# Review of nanobody variants against Bacillus subtilis YwpF

An arginine on a loop was the most distinctive residue of this site on YwpF, an uncharacterized protein from Bacillus subtilis. The site also took in strands of mixed polarity and largely hydrophobic helical surfaces.

Target sequence: MKTFKLVDLNVERVDKEEQSIEQFPLIDGLIINKEDGENHWLIEALVQKEHLSFFEQLQNSQSEAKVFVTITKKSNRPAQLTAAVKNIVKLEESIQVLLYGQMVTRKQQGTETILESLVKEGYTGTKLIEAFKQKL

Starting nanobody: QVQLVETGGGLVQPGGSLRLSCTASGFTLEFYDMHWVRQAPGKGLEWLSSIGSIDDSTSYADSVKGRFTISRDNAKNTLYLQMNSLQPDDTAVYFCARISTFLTGRVRVYWGQGTQVTVSS

Structure prediction before any mutation:
């Protein structure tokens, strides 16, 4: 296992109508590469207690979310994971959140080609969304 | 509220250059794949370019490769399209777009209002 300082945490809100990525100011944080050949990573985040409902909602949904982490220095490029909340520990004025998931690699070839085709066919708005889902 | 506002369009002579800007509000542009699309008069939409979240990986339609450059300034929450060697058939309304794919397979598209580019002598 290799452990790194987590310096910034941004998590997808899995709420409804609008997708958003929310920043969670860290009191402290660690990210751990499990080195298990499956590219699994553990995120330990200490955040203010006011964020409890966000992480409880995510945990209760049992859904994975997009997670963006900045490691070691705030000037570093963020990395993306697909992760779920595994545990929440309530402390006096904070919570400790454990997220577990996999690091995403940038191999998104084909989506630009699919998008190009759909846009050329005149799909916009809702029609574009539906057609794009069919090709994924 | 997610908003995208394109600026920088105008009239330019053939062979000229323009830089389009797309200012995002209501979201942090760095975390989303972003796109440029255009619509020529009387025609459908044409995808031009994409820039990937985080790593800034780029891709281009064959029609604009080598002439157009997509970029962004995350500090200003702004996407750019540098357009060089413009020709009359580049005349169109240019849009920036955020196309978000959810892990569930759902897709959501957010469009700007567009900026007009006219290439004419």
């Amino acid at each position: 296992m290799k452990t790194f300082k987590l310096v910034d945490l941004n998590v997808e809100r899995v709420d409804k109508e609008e997708q958003s990525i929310e920043q969670f100011p860290l009191i402290d944080g660690l990210i751990i590469n499990k080195e298990d050949g499956e590219n699994h990573w553990l995120i330990e985040a200490l955040v203010q207690k006011e964020h409890l409902s966000f992480f409880e909602q995510l945990q209760n949904s049992q859904s994975e979310a997009k997670v963006f982490v900045t490691i070691t220095k705030k000037s570093n490029r963020p990395a993306q994971l697909t992760a779920a909340v595994k545990n929440i520990v309530k402390l006096e004025e904070s919570i400790q959140v454990l997220l577990y998931g996999q690091m995403v690699t940038r191999k998104q070839q084909g989506t630009e080609t699919i998008l190009e085709s759909l846009v050329k066919e005149g799909y916009t708005g809702t029609k574009l969304i539906e057609a794009f889902k069919q090709k994924l | 509220q997610v908003q995208l506002v394109e600026t920088g369009g105008g009239l330019v002579q053939p062979g000229g250059s323009l830089r389009l800007s797309c200012t995002a509000s209501g979201f942090t542009l760095e975390f989303y794949d972003m796109h440029w699309v255009r619509q020529a008069p009387g025609k459908g939409l044409e995808w031009l370019s994409s820039i990937g979240s985080i790593d800034d990986s780029t891709s281009y339609a064959d029609s604009v490769k080598g002439r157009f450059t997509i970029s962004r300034d995350n500090a200003k929450n702004t996407l750019y399209l540098q357009m060089n060697s413009l020709q009359p058939d580049d005349t169109a309304v240019y849009f920036c777009a955020r196309i978000s794919t959810f892990l569930t397979g759902r897709v959501r598209v957010y469009w700007g209002q567009g900026t007009q580019v006219t290439v004419s002598s």

All structures and binding outcomes were computer predictions, and none was measured. Numbering ran sequentially along each chain and followed no antibody scheme. Each trial edited the best design so far, called the template.

1. On the matter of V109Y in CDR3, predicted binding suffered. Neither the starting nanobody nor this variant, with its larger aromatic side chain, could be placed reliably on the target, so no contacts explained the result. V109 stayed.

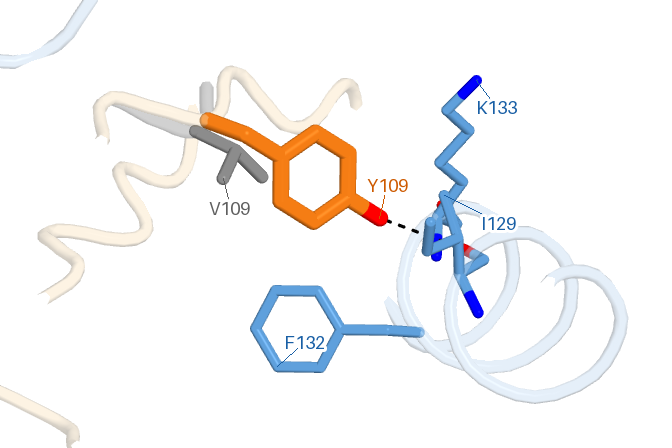
V109Y near target I129, F132 and K133, with the old binder laid onto the new pose, the old side chain gray, the new one orange and target residues blue. Throughout, dashed lines are the polar contacts of just the one model drawn; only those that persist from model to model count as bonds in the text.

2. The verdict on S53W in CDR2 was impaired binding in the model. A small hydroxyl gave way to a bulky indole, but both poses were uncertain and the cause remained open. The template was unchanged.

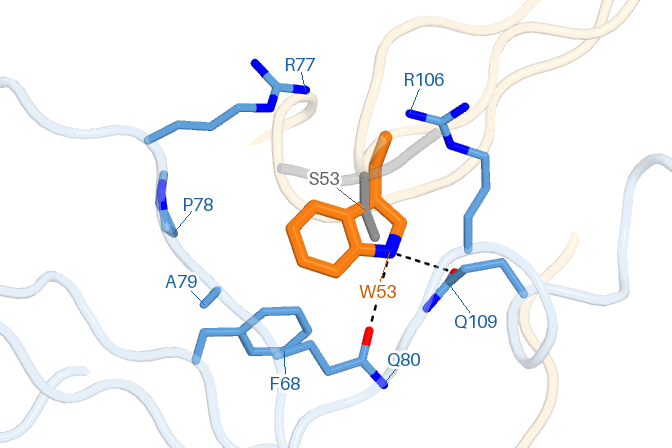
S53W beside target R77, P78 and Q80.

3. With R108K in CDR3, predicted binding moved sharply upward. The previously unsettled nanobody took a defined pose, in which its K108 formed a salt bridge with target E18. Both side chains are positive, so lysine's smaller amine may have fitted where arginine's broad guanidinium did not. This variant became the template.

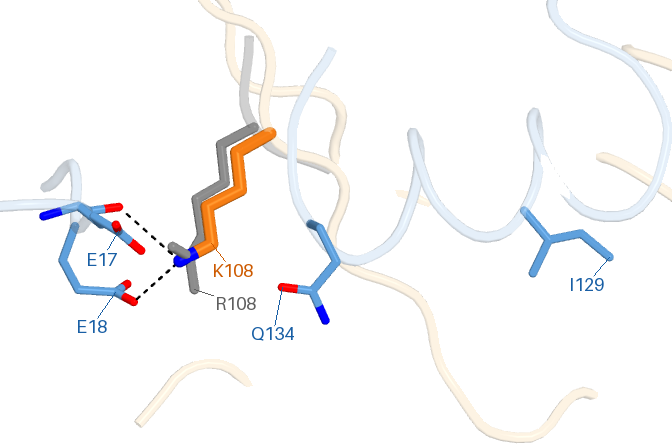
R108K near target E17 and E18.

4. Variant F31Y in CDR1 gave a large loss of predicted affinity. Binder F31 had rested against target N10, I21, F68 and P78, whereas the tyrosine variant had no dependable placement. Only a hydroxyl was added, suggesting that this mostly nonpolar patch lacked room or a hydrogen-bond partner for it. F31 was retained.

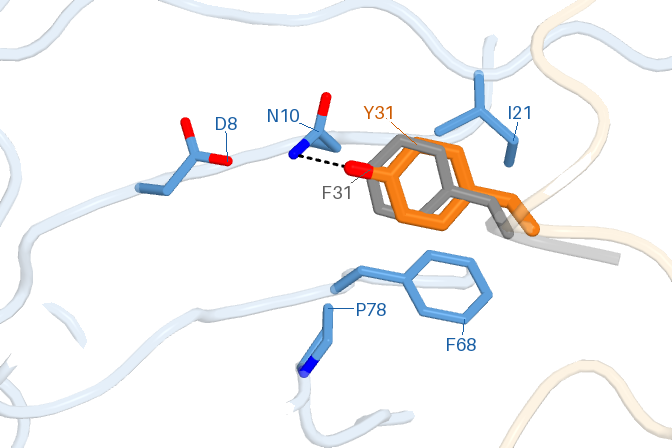
F31Y among target N10, I21, F68 and P78.

5. As for E30I in CDR1, predicted binding improved slightly. Both side chains lay against target P78, and a hydrocarbon plausibly suited the proline ring better than a carboxylate did. Binder Y32 lost its hydrogen bond to the backbone of target I21, but the edit was carried forward.

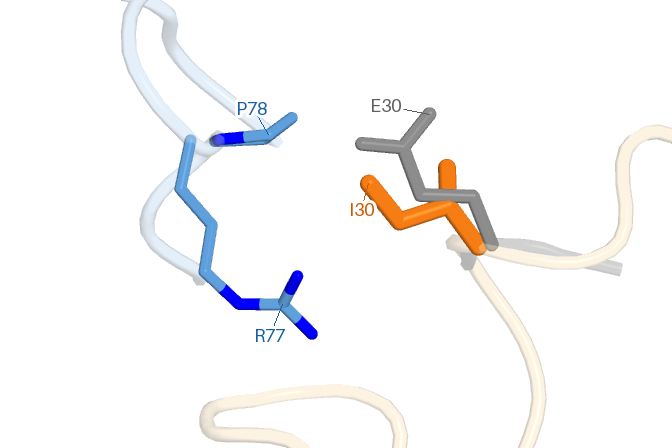
E30I beside target R77 and P78.

6. The T28S variant in CDR1 was predicted to be a roughly equivalent binder. Neither residue made a lasting contact with the target. The pose shifted, bringing binder H35, Q39 and L45 against target T113, K133 and F132 respectively, while binder W111 left target I129. The rearrangement brought no clear advantage, and T28 stayed.

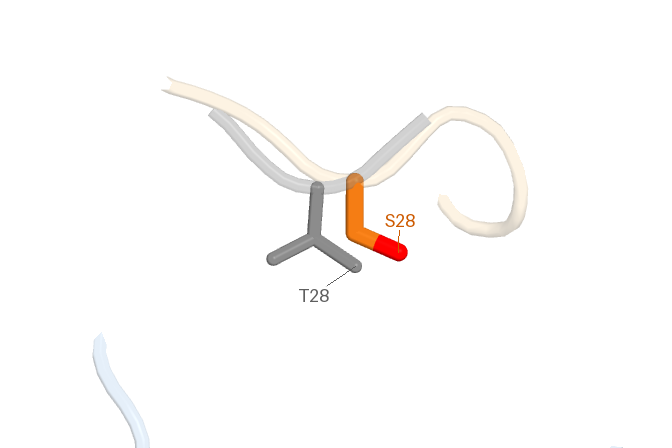
T28S, with no target residue close enough to be drawn.

7. With S57H in CDR2 plus F102K and V109L in CDR3, computed binding fell steeply. In the template, F102 had leaned on target V14 and Q19, V109 had met target F132, and S57 had no regular partner. The variant could not be positioned with confidence and was dropped. Replacing an interfacial ring with a charge was a plausible cause, though no trial isolated it.

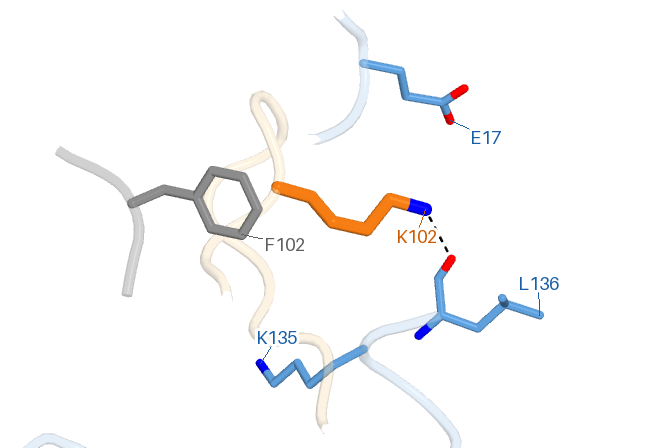
F102K near target E17, K135 and L136, with the old binder laid onto the new pose.

8. Variant S57D in CDR2 came out near parity in predicted affinity. Unlike the serine, the aspartate reached target G110. In a shifted pose, binder Y32 regained its hydrogen bond to the target I21 backbone, and binder H35 and L45 met target L115 and K133 respectively. Binder W111 parted from target I129. The added contacts did not amount to a better design, so the template stood.

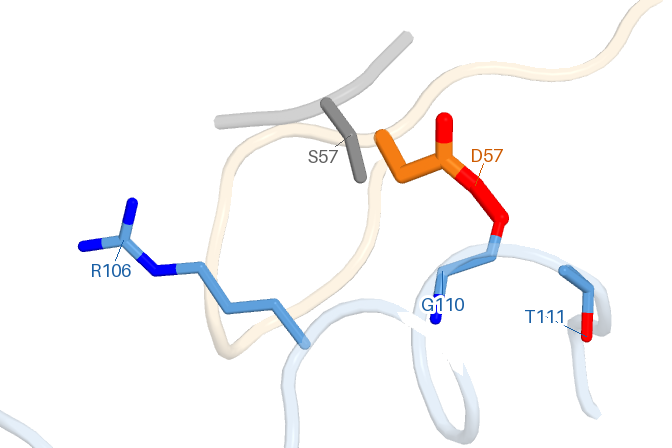
S57D near target R106, G110 and T111.

9. In the case of Y32A, I54F and R106H, one edit in each CDR, modelled binding suffered badly. Binder Y32 had covered target I21, while binder I54 had touched target V104 and made a backbone hydrogen bond to target R77. Binder R106 had formed a salt bridge with target E17. No reliable pose remained, and any of the three edits could have been responsible. None was kept.

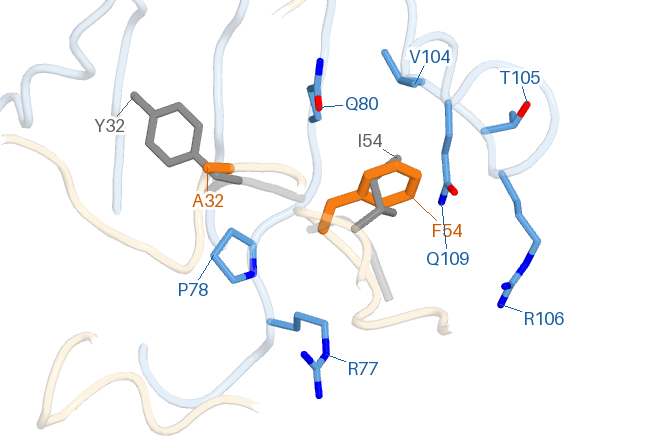
I54F and Y32A, with target R77, P78, Q80 and V104.

10. The verdict on F31G in CDR1 with T101Q in CDR3 was severely impaired predicted binding. Glycine removed the ring that had lain on target N10, I21, F68 and P78. Glutamine may also have disturbed the backbone hydrogen bonds from binder T101 to target Q19 and K66. The resulting pose was uncertain, the two effects could not be separated, and the pair was discarded.

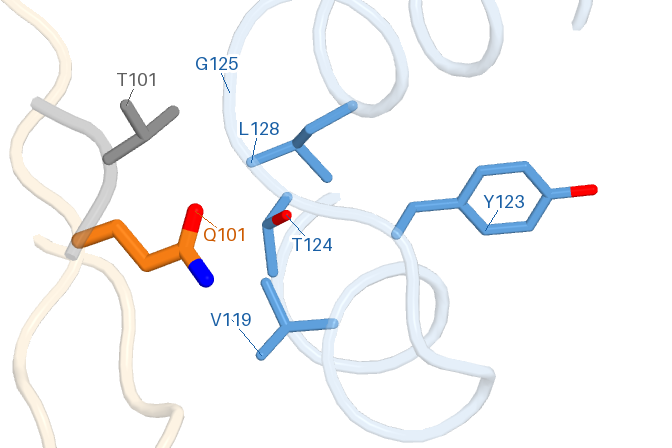
T101Q near target V119, G125 and L128, with the old binder laid onto the new pose.

11. G105R in CDR3 sent expected binding sharply downward. The glycine had no persistent target contact, yet its replacement left no trustworthy pose, so lost contacts at this position were not the explanation. The loop may have needed glycine's backbone freedom or lacked space for arginine. G105 stayed.

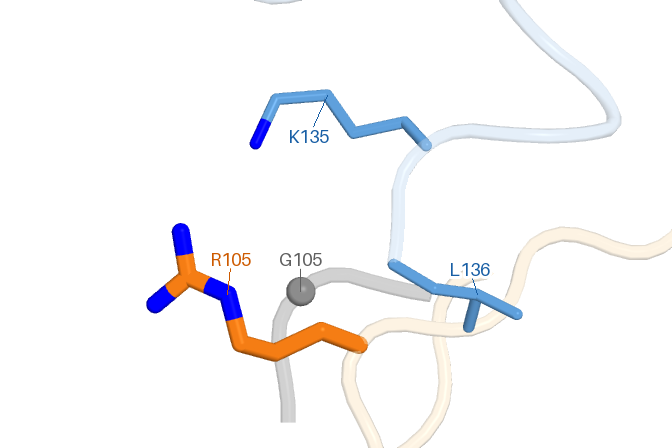
G105R near target K135 and L136, with the old binder laid onto the new pose.

12. Pairing H35V in CDR1 with I54H in CDR2 gave a gain in predicted affinity. Binder V35 settled against target L115, where H35 had lacked a steady partner. Binder position 54 kept its backbone hydrogen bond to target R77, while its packing moved from target V104 to target R106. Binder W111 lost target I129. The nonpolar match of valine with leucine may have helped, but neither edit was tested alone. Both entered the template.

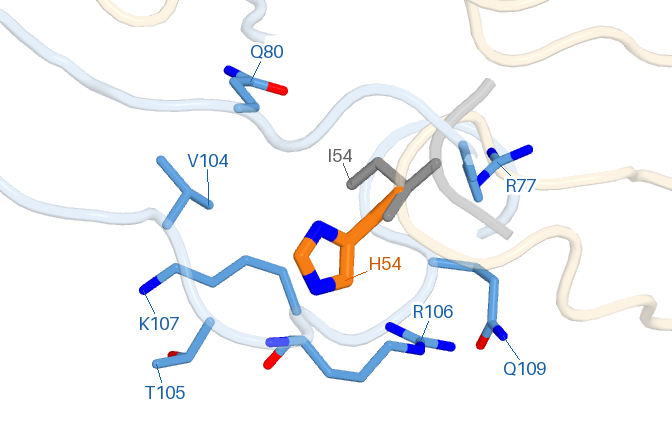
I54H among target R77, V104 and R106.

13. On the matter of S53N and H54I in CDR2 with I99V in CDR3, predicted binding improved. Binder N53 preserved serine's backbone hydrogen bond to target R77 and added a hydrogen bond to target Q80. The restored I54 also held its backbone bond to target R77 and lay against target K107, where histidine had met target R106. Binder I99 had contacted target T111 and L115, but the shorter valine only grazed T111. Asparagine's longer polar reach was a plausible contributor, though the credit could not be divided. All three edits were adopted.

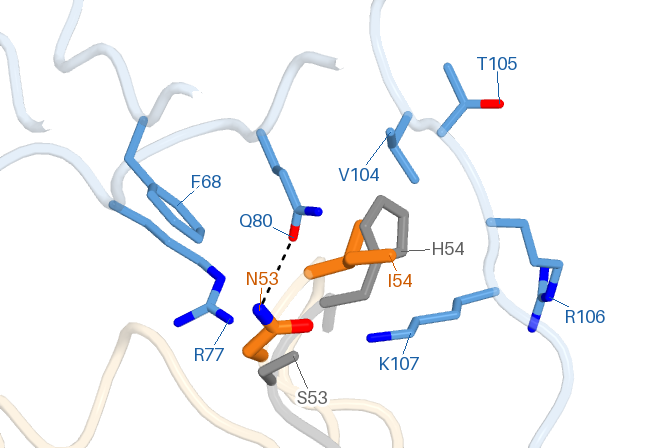
H54I and S53N near target R77, Q80 and K107.

14. The variant carrying I54F in CDR2 with K108T and V109P in CDR3 was predicted to be a greatly impaired binder. Threonine could not preserve the salt bridge from binder K108 to target E18. Phenylalanine added bulk where binder I54 had met target R77 and K107. Binder V109 no longer had a steady contact, but proline could have distorted its loop. No pose was secure enough to distinguish these possibilities, and the template stood.

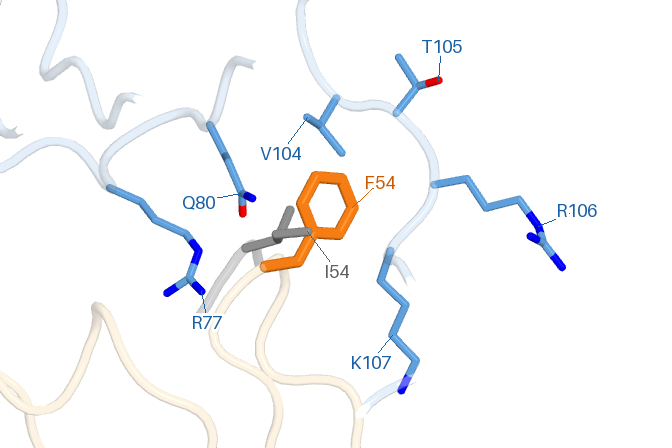
I54F near target R77, V104 and K107.

15. With I54D and S59H in CDR2, predicted binding moved downward. Binder D54 kept the backbone bond to target R77 and traded isoleucine's contact with target K107 for packing, a salt bridge and a hydrogen bond with target R106. Binder S59 had only brushed target E112, whereas H59 lay against target T111 and hydrogen-bonded to it. As the pose shifted, binder D33 engaged target R106 and I114, and binder V37 met target L128. These gains did not explain the decline, though stripping water from polar groups may have offset them. Neither edit was kept.

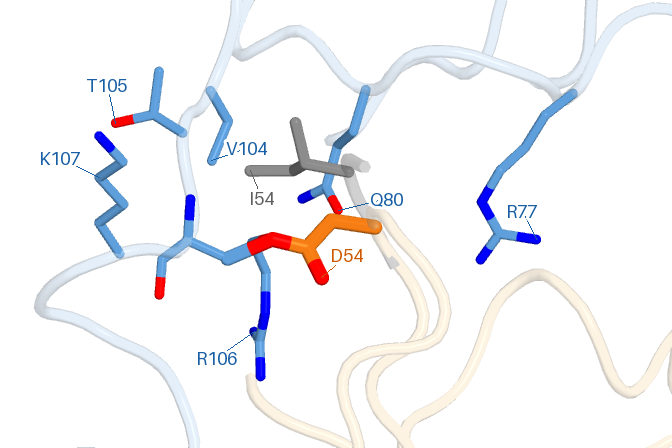
I54D near target R77, R106 and K107.

The best design was the template from trial 13, which carried E30I, H35V, S53N, I99V and R108K. Its predicted binding was far better than that of the start, and its interface was modelled with moderate confidence.

Final nanobody: QVQLVETGGGLVQPGGSLRLSCTASGFTLIFYDMVWVRQAPGKGLEWLSSIGNIDDSTSYADSVKGRFTISRDNAKNTLYLQMNSLQPDDTAVYFCARVSTFLTGRVKVYWGQGTQVTVSS

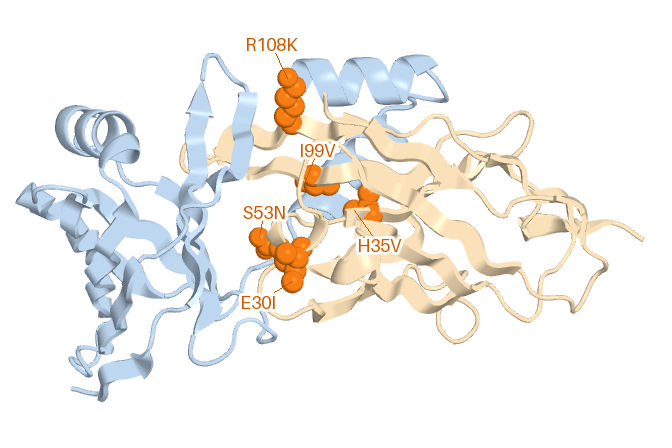
The whole final complex, with the target pale blue, the binder pale orange and side chains that differ from the start as orange spheres.

The predictions most clearly favored lysine at binder position 108, facing target E18, and phenylalanine at 31, on the patch around target I21, F68 and P78. They also strongly preferred glycine to arginine at binder position 105, and slightly preferred isoleucine to glutamate at 30.

Other preferences rested on combined edits or the final model. CDR2 held target R77 through backbone bonds from N53 and I54 and a salt bridge from D56, with N53 also reaching target Q80. In CDR3, T101 supplied hydrogen bonds, hydrophobic F102 and L103 lay across the target strands, and binder R106 met target E17. Binder D33 paired with target K107, while nonpolar binder L45, W47, V107 and W111 covered the target helices.

The predictions argued against tyrosine at binder positions 31 and 109, tryptophan at 53, and the tested combinations that put phenylalanine or aspartate at 54. They also cautioned against choosing a variant simply because it made more contacts.